Biochemist: An arginine projects from a target helix in the middle of this site, with an antibody Fv built around it. The target is a DUF4240 domain-containing protein from Bacteroidota.

Target sequence: MDKKEFWQIIEAAKTAAHGDQQRQEAALIRHLAQLEPEQIVGFECRLREYLLEADHFHIMAAQKIIDGYVSDDPYLYFRCWLIGQGETVFTNALQNADSLASVMDEGYQNFEELLYVATKAFEQRTGKTEEDDTFPRNVASTQGLDYDLGSETKGEDWTESQLPKLLPKLWKKFGVA

Starting Fv: VH: QVQLQQSDAELVKPGASVKISCKASGYTFTHVNIHWVKQKPEQGLEWIGYINLYSGKTKYNEKFKGKATLTADKSSSTAYMQLNSLTSEDSAVYFCKMVFEDYWGQGTTLTVSS VL: DIVMTQSQKFMSTSLGNRVSVTCKASQNVNNALAWFQQKPGQSPKTLIYSASVRESGVPDRFTGSGSGTDFTLTINNVQSEDLAEYFCQQDLGLSLTFGGGTKLEIK

Structural biologist: That is target R30, numbering sequentially along each chain, including the antibody's. Every structure and effect here comes from a computed prediction of the interface, and none is measured.

Biochemist: The first trial combines heavy-chain Y50S with light-chain Y49Q/L92T. Y50 grazes target E36 and R125, framework Y49 lies against A26 and R30, and L92 against Q124. What happens?

Structural biologist: Computed binding goes down sharply, and the model cannot place the antibody reliably. All three side chains become smaller and more polar, perhaps sacrificing packing, but their effects cannot be separated.

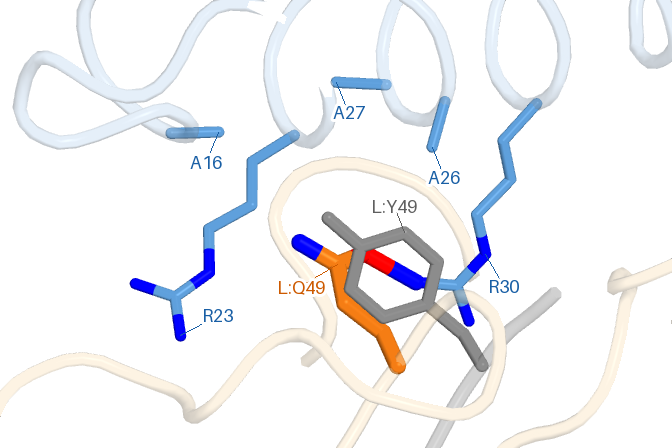
Light-chain Y49Q near target A26 and R30, with the old side chain gray, the new one orange and target residues blue. Here and below, any dashes link polar atoms that lie close in one sampled model; the text counts only contacts that most of the models share.

Biochemist: What about light-chain E55Y in CDR-L2, where the glutamate just brushes target R23?

Structural biologist: It is predicted to be harmless but no help, so the starting design remains the current lead. The tyrosine finds no lasting partner, which may explain this, although light-chain A32 now meets target Q124.

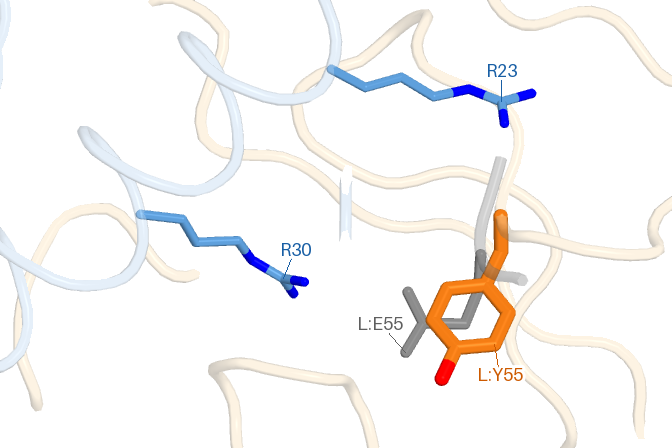
Light-chain E55Y near target R23 and R30.

Biochemist: Take heavy-chain H31R/Y50L. This CDR-H1 histidine hydrogen-bonds to target E5 and Q39 and rests on L35, while Y50 is peripheral.

Structural biologist: The pair is expected to hurt badly, leaving no dependable pose. Arginine might fit poorly where the compact ring sits, despite the nearby acid, but losing Y50 could equally be responsible.

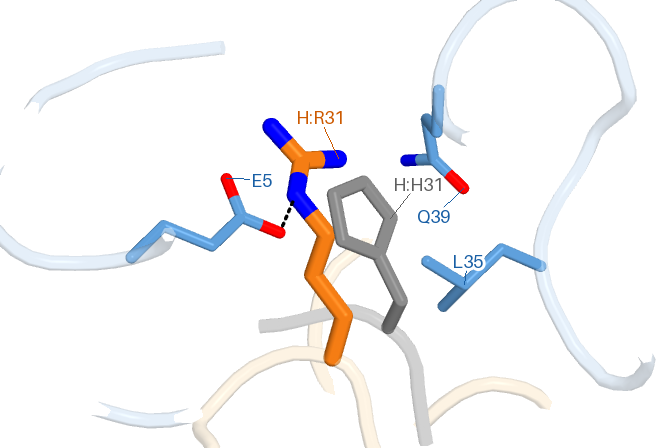
Heavy-chain H31R near target E5, L35 and Q39.

Biochemist: And heavy-chain N33L? The asparagine hydrogen-bonds to the backbone of target Q34.

Structural biologist: That variant is predicted to bind more weakly. Leucine lies against Q34 but its side chain cannot hydrogen-bond, the likely cost. Heavy-chain D102 gains packing with target R30, while heavy-chain F29 loses target I9.

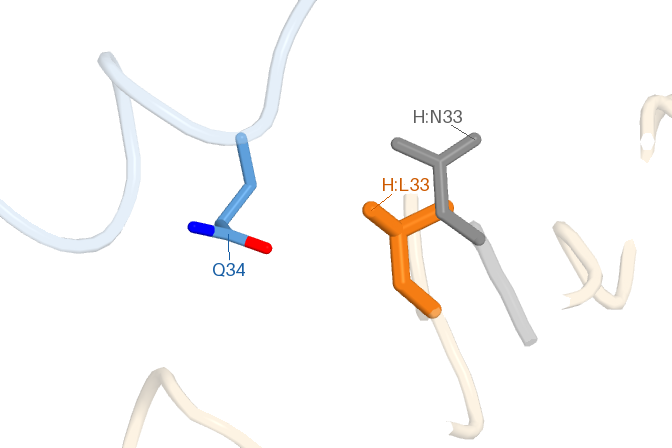
Heavy-chain N33L beside target Q34.

Biochemist: Next is heavy-chain K57Y/F100K. K57 in CDR-H2 forms a salt bridge with target E36, and F100 in CDR-H3 sits against target A12 and H31.

Structural biologist: It is far less likely to bind, by the model, and its placement is uncertain. Removing the salt bridge and putting a positive charge near target R30 are both plausible causes.

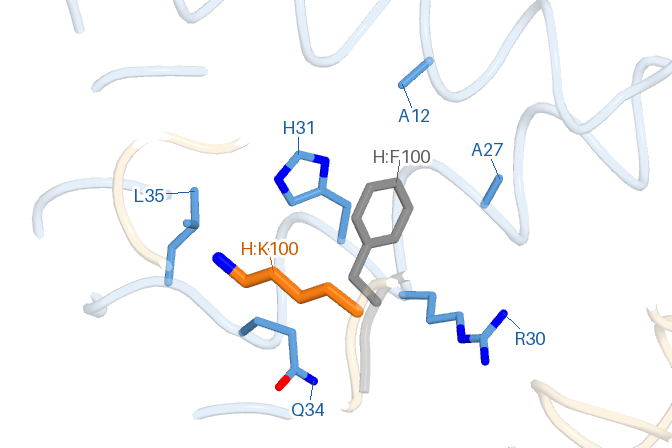
Heavy-chain F100K, laid onto the earlier design's pose, near target A12, R30 and H31.

Biochemist: How does light-chain L94S fare? That CDR-L3 leucine nestles against target Q34 and R125.

Structural biologist: This mutation alone is predicted to be very harmful, and no credible complex emerges. Serine is probably too small and polar to cover the hydrocarbon stretches of those side chains.

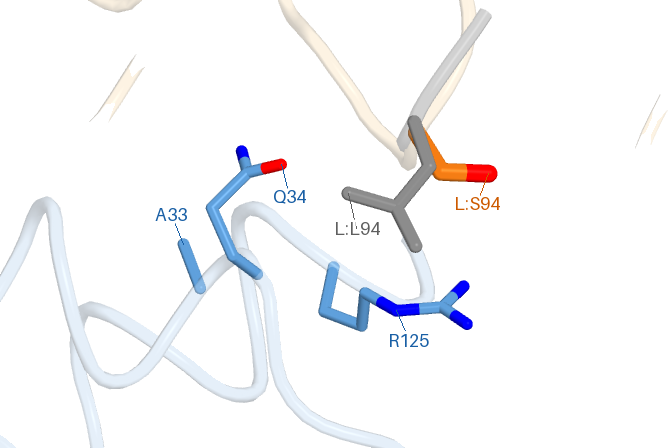
Light-chain L94S near target Q34 and R125.

Biochemist: Heavy-chain F29K replaces a CDR-H1 ring that contacts target Q8, I9, A12 and H31. With what result?

Structural biologist: Computed binding goes down steeply, with no trustworthy pose. The patch offers largely nonpolar surface, so lysine would presumably lose the ring's packing and partly bury a charge.

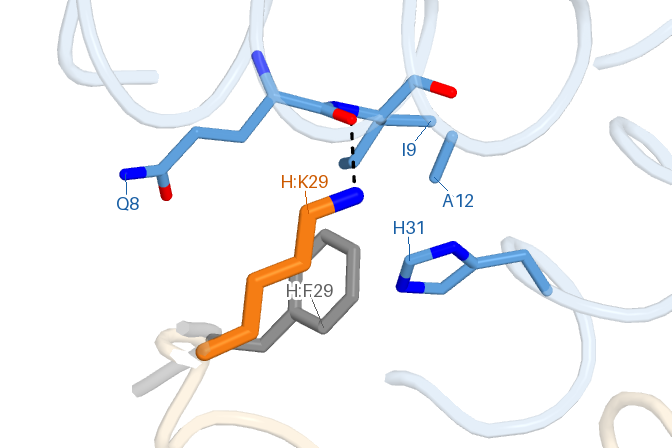
Heavy-chain F29K among target Q8, I9, A12 and H31.

Biochemist: What of light-chain L92R, where the leucine leans on target Q124?

Structural biologist: It is predicted to bind more tightly and becomes the current lead. Arginine keeps the packing, and the backbones of both R92 and light-chain D91 now hydrogen-bond to Q124. The gain may come from how the loop settles, since no new salt bridge appears.

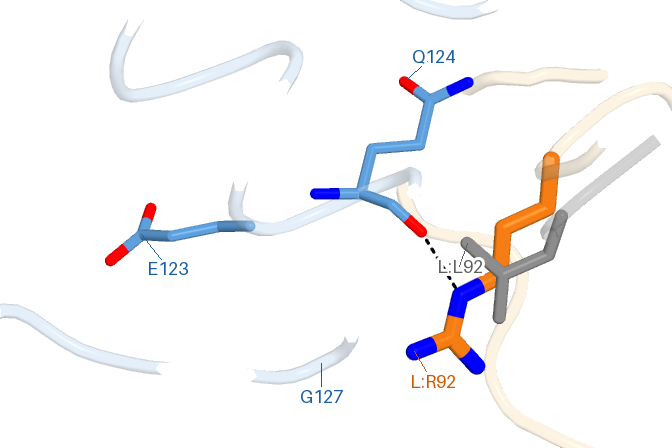
Light-chain L92R near target E123 and Q124.

Biochemist: On that background comes heavy-chain F100Y with light-chain G93N. F100 now touches target A12, A16, A27 and H31, while G93 skims Q34.

Structural biologist: Together they are expected to hurt greatly, and the model settles on no clear arrangement. The hydroxyl might crowd the alanines, or CDR-L3 might need glycine's flexibility; this trial cannot say which.

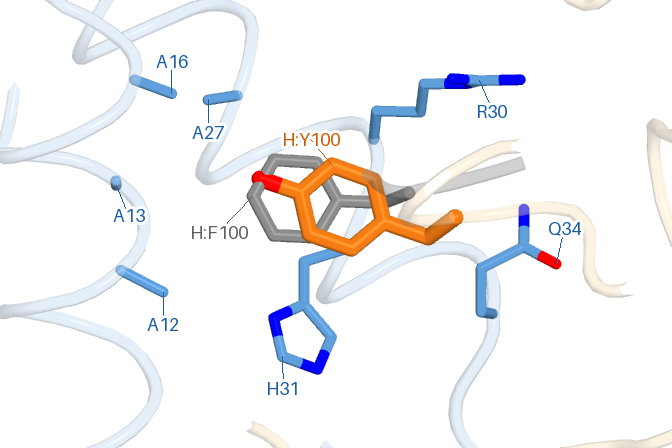
Heavy-chain F100Y near target A12, A16, A27 and H31.

Biochemist: Suppose light-chain L94W enlarges the leucine lying against target Q34 and R125.

Structural biologist: The variant is predicted to bind much more weakly. Tryptophan keeps R125 but loses Q34, and the light-chain D91 and R92 backbone bonds to Q124 disappear. Heavy-chain Y50 gains a hydrogen bond to R125, evidently too little compensation. With serine also disfavored, this spot seems to need a medium-sized hydrophobic residue.

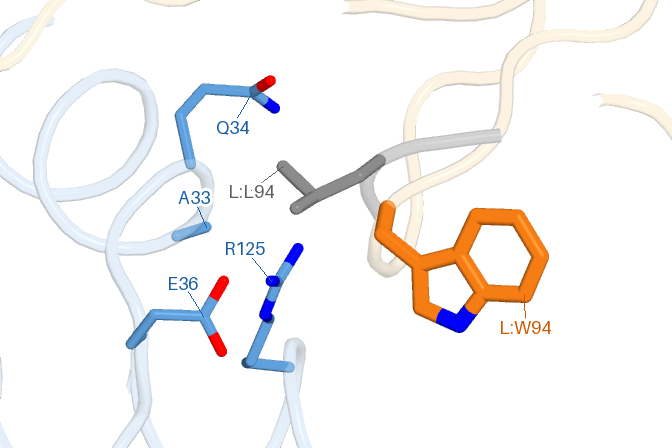
Light-chain L94W near target Q34 and R125.

Biochemist: Now heavy-chain F100Q/E101V with light-chain E55D. F100 covers the target's alanines and H31, E101 has no persistent contact, and E55 hardly reaches R23.

Structural biologist: Computed binding goes up, and all three mutations enter the current lead. Q100 hydrogen-bonds to target H31 and packs against it and Q34, while V101 and D55 make little or no contact. Heavy-chain T30 gains a hydrogen bond to target Q8, and heavy-chain H31 loses its packing on target L35. Glutamine's neutral amide plausibly suits those polar neighbors, but no mutation can be credited alone.

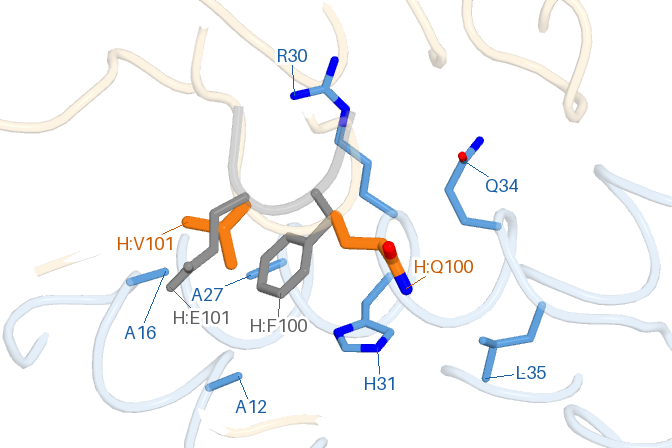
Heavy-chain F100Q/E101V near target R30, H31 and Q34.

Biochemist: Consider heavy-chain D102E with light-chain R92Q. D102 forms a salt bridge with target R30, and R92 packs and hydrogen-bonds with Q124.

Structural biologist: Computed binding is essentially unchanged, so the current lead stands. Glutamate preserves the salt bridge. Q92 retains the packing and its own backbone bond, though not the bond to Q124's backbone. That suggests arginine's charge is dispensable here.

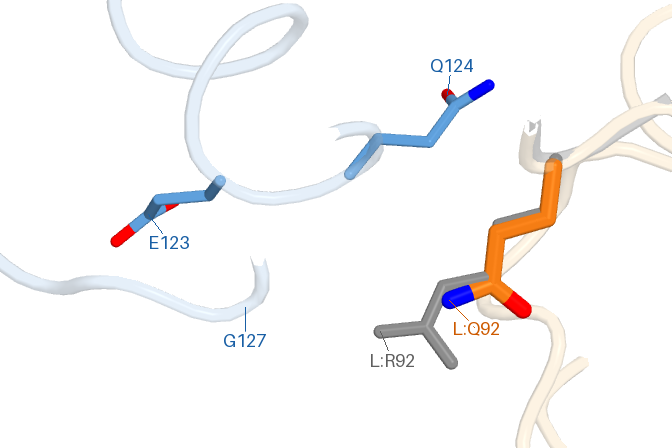
Light-chain R92Q near target E123 and Q124.

Biochemist: And heavy-chain V99L? This CDR-H3 valine touches target R30 and Q34.

Structural biologist: It is less likely to bind, by the model. Leucine keeps Q34 and makes a backbone hydrogen bond to R30, but light-chain D91 loses a salt bridge to R30 and light-chain R92 its hydrogen bonds with Q124. The extra bulk may displace neighboring CDR-L3.

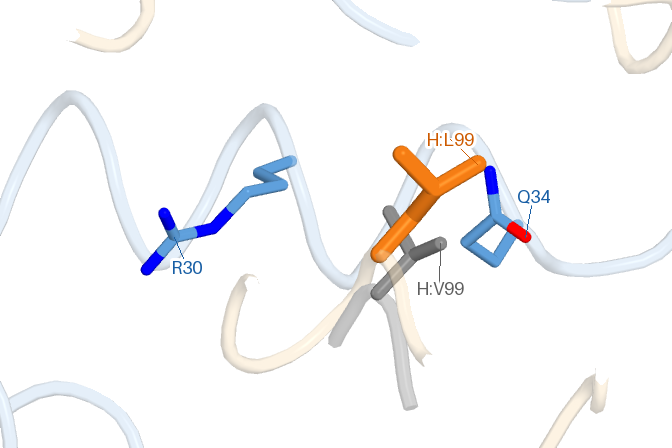
Heavy-chain V99L beside target R30 and Q34.

Biochemist: Light-chain S50D puts an acid where serine only brushes target A26 and R30. What is predicted?

Structural biologist: It is predicted to be severely harmful, with no convincing pose. So faint a contact does not explain that. Possibly the carboxylate is partly buried, or repelled by the antibody's acids already around R30.

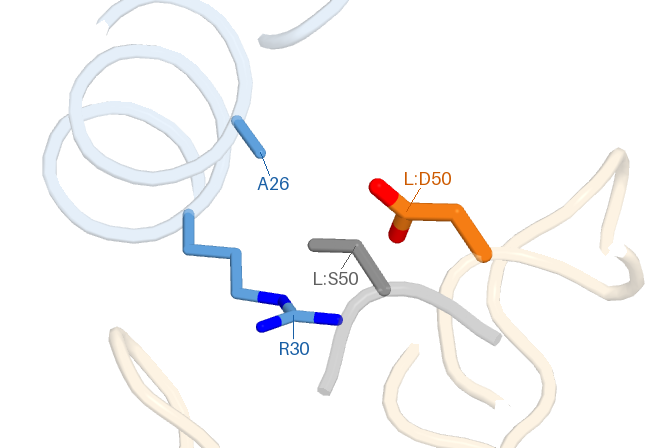
Light-chain S50D near target A26 and R30.

Biochemist: What about light-chain Y49M/S56Q? Y49 lies against target R30, and S56 in CDR-L2 now scarcely meets H18 and R23.

Structural biologist: The pair is expected to help and joins the current lead. Methionine keeps the R30 packing, while the longer Q56 lies against H18 and R23 and hydrogen-bonds to R23. Light-chain V53 gains target Q22 and A26. In exchange, heavy-chain V99 leaves R30, and hydrogen bonds from light-chain R54 to R23 and R92 to Q124's backbone vanish. Glutamine's reach is a plausible reason, though methionine may contribute.

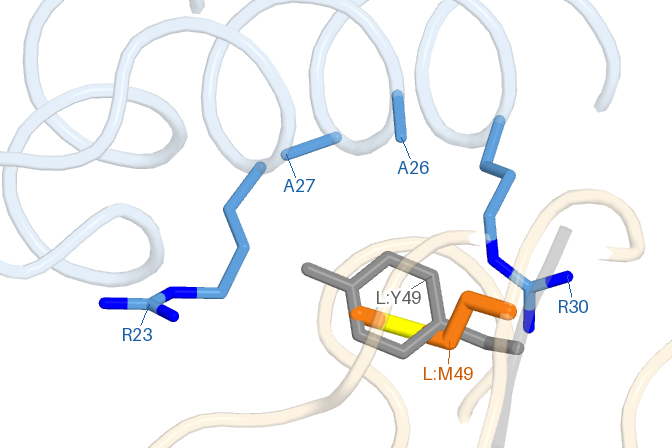
Light-chain Y49M near target R23, A26 and R30.

Biochemist: Then heavy-chain D102W with light-chain Q56W/G93K. D102 pairs with target R30, Q56 engages H18 and R23, and G93's backbone hydrogen-bonds to Q34.

Structural biologist: Computed binding goes down drastically, and the docking becomes unreliable. The mutations remove a salt bridge, a hydrogen-bonding amide and a flexible glycine while adding bulk, and any of these could be responsible.

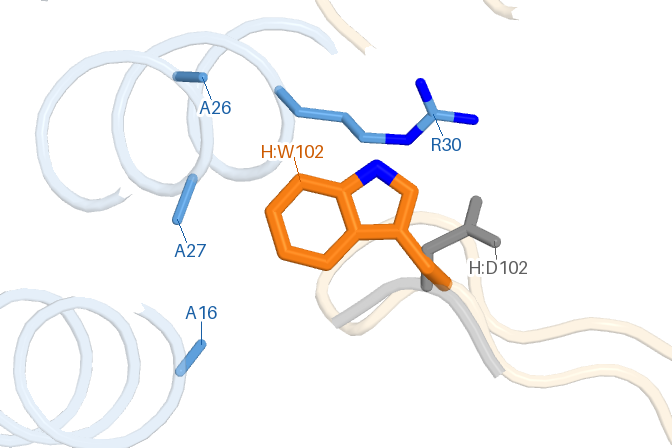
Heavy-chain D102W near target A26, A27 and R30.

Biochemist: Which design is best overall?

Structural biologist: The one carrying heavy-chain F100Q/E101V and light-chain Y49M/E55D/S56Q/L92R. It is predicted to bind far more tightly than the start, with a confidently modelled interface.

Final Fv: VH: QVQLQQSDAELVKPGASVKISCKASGYTFTHVNIHWVKQKPEQGLEWIGYINLYSGKTKYNEKFKGKATLTADKSSSTAYMQLNSLTSEDSAVYFCKMVQVDYWGQGTTLTVSS VL: DIVMTQSQKFMSTSLGNRVSVTCKASQNVNNALAWFQQKPGQSPKTLIMSASVRDQGVPDRFTGSGSGTDFTLTINNVQSEDLAEYFCQQDRGLSLTFGGGTKLEIK

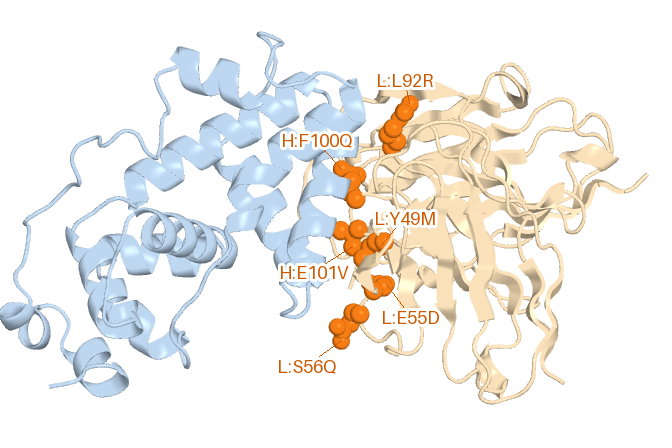
The final complex, with the target pale blue, the antibody pale orange and side chains that differ from the start as orange spheres.

Biochemist: So what does this target want from a binder?

Structural biologist: The predictions favor surrounding target R30 with acids at heavy-chain 102 and light-chain 91, plus nonpolar packing from light-chain 49. Near target Q34 they favor hydrogen bonding from heavy-chain N33 and closely sized hydrophobic residues, heavy-chain V99 and light-chain L94. Heavy-chain F29 supplies a ring for the patch around target A12.

The best design also offers glutamines at heavy-chain 100 for target H31 and light-chain 56 for R23, though each arrives with other mutations. Heavy-chain H31 bonds to target Q39, heavy-chain K57 pairs with E36, and a long polar residue at light-chain 92 accompanies backbone bonds to Q124.

In the heavy chain, the predictions disfavor lysine at 29 and leucine at 33 or 99. In the light chain, they disfavor aspartate at 50 and either serine or tryptophan at 94. Replacing heavy-chain Y50 or light-chain G93 also looks risky, but that evidence comes only from combined mutations.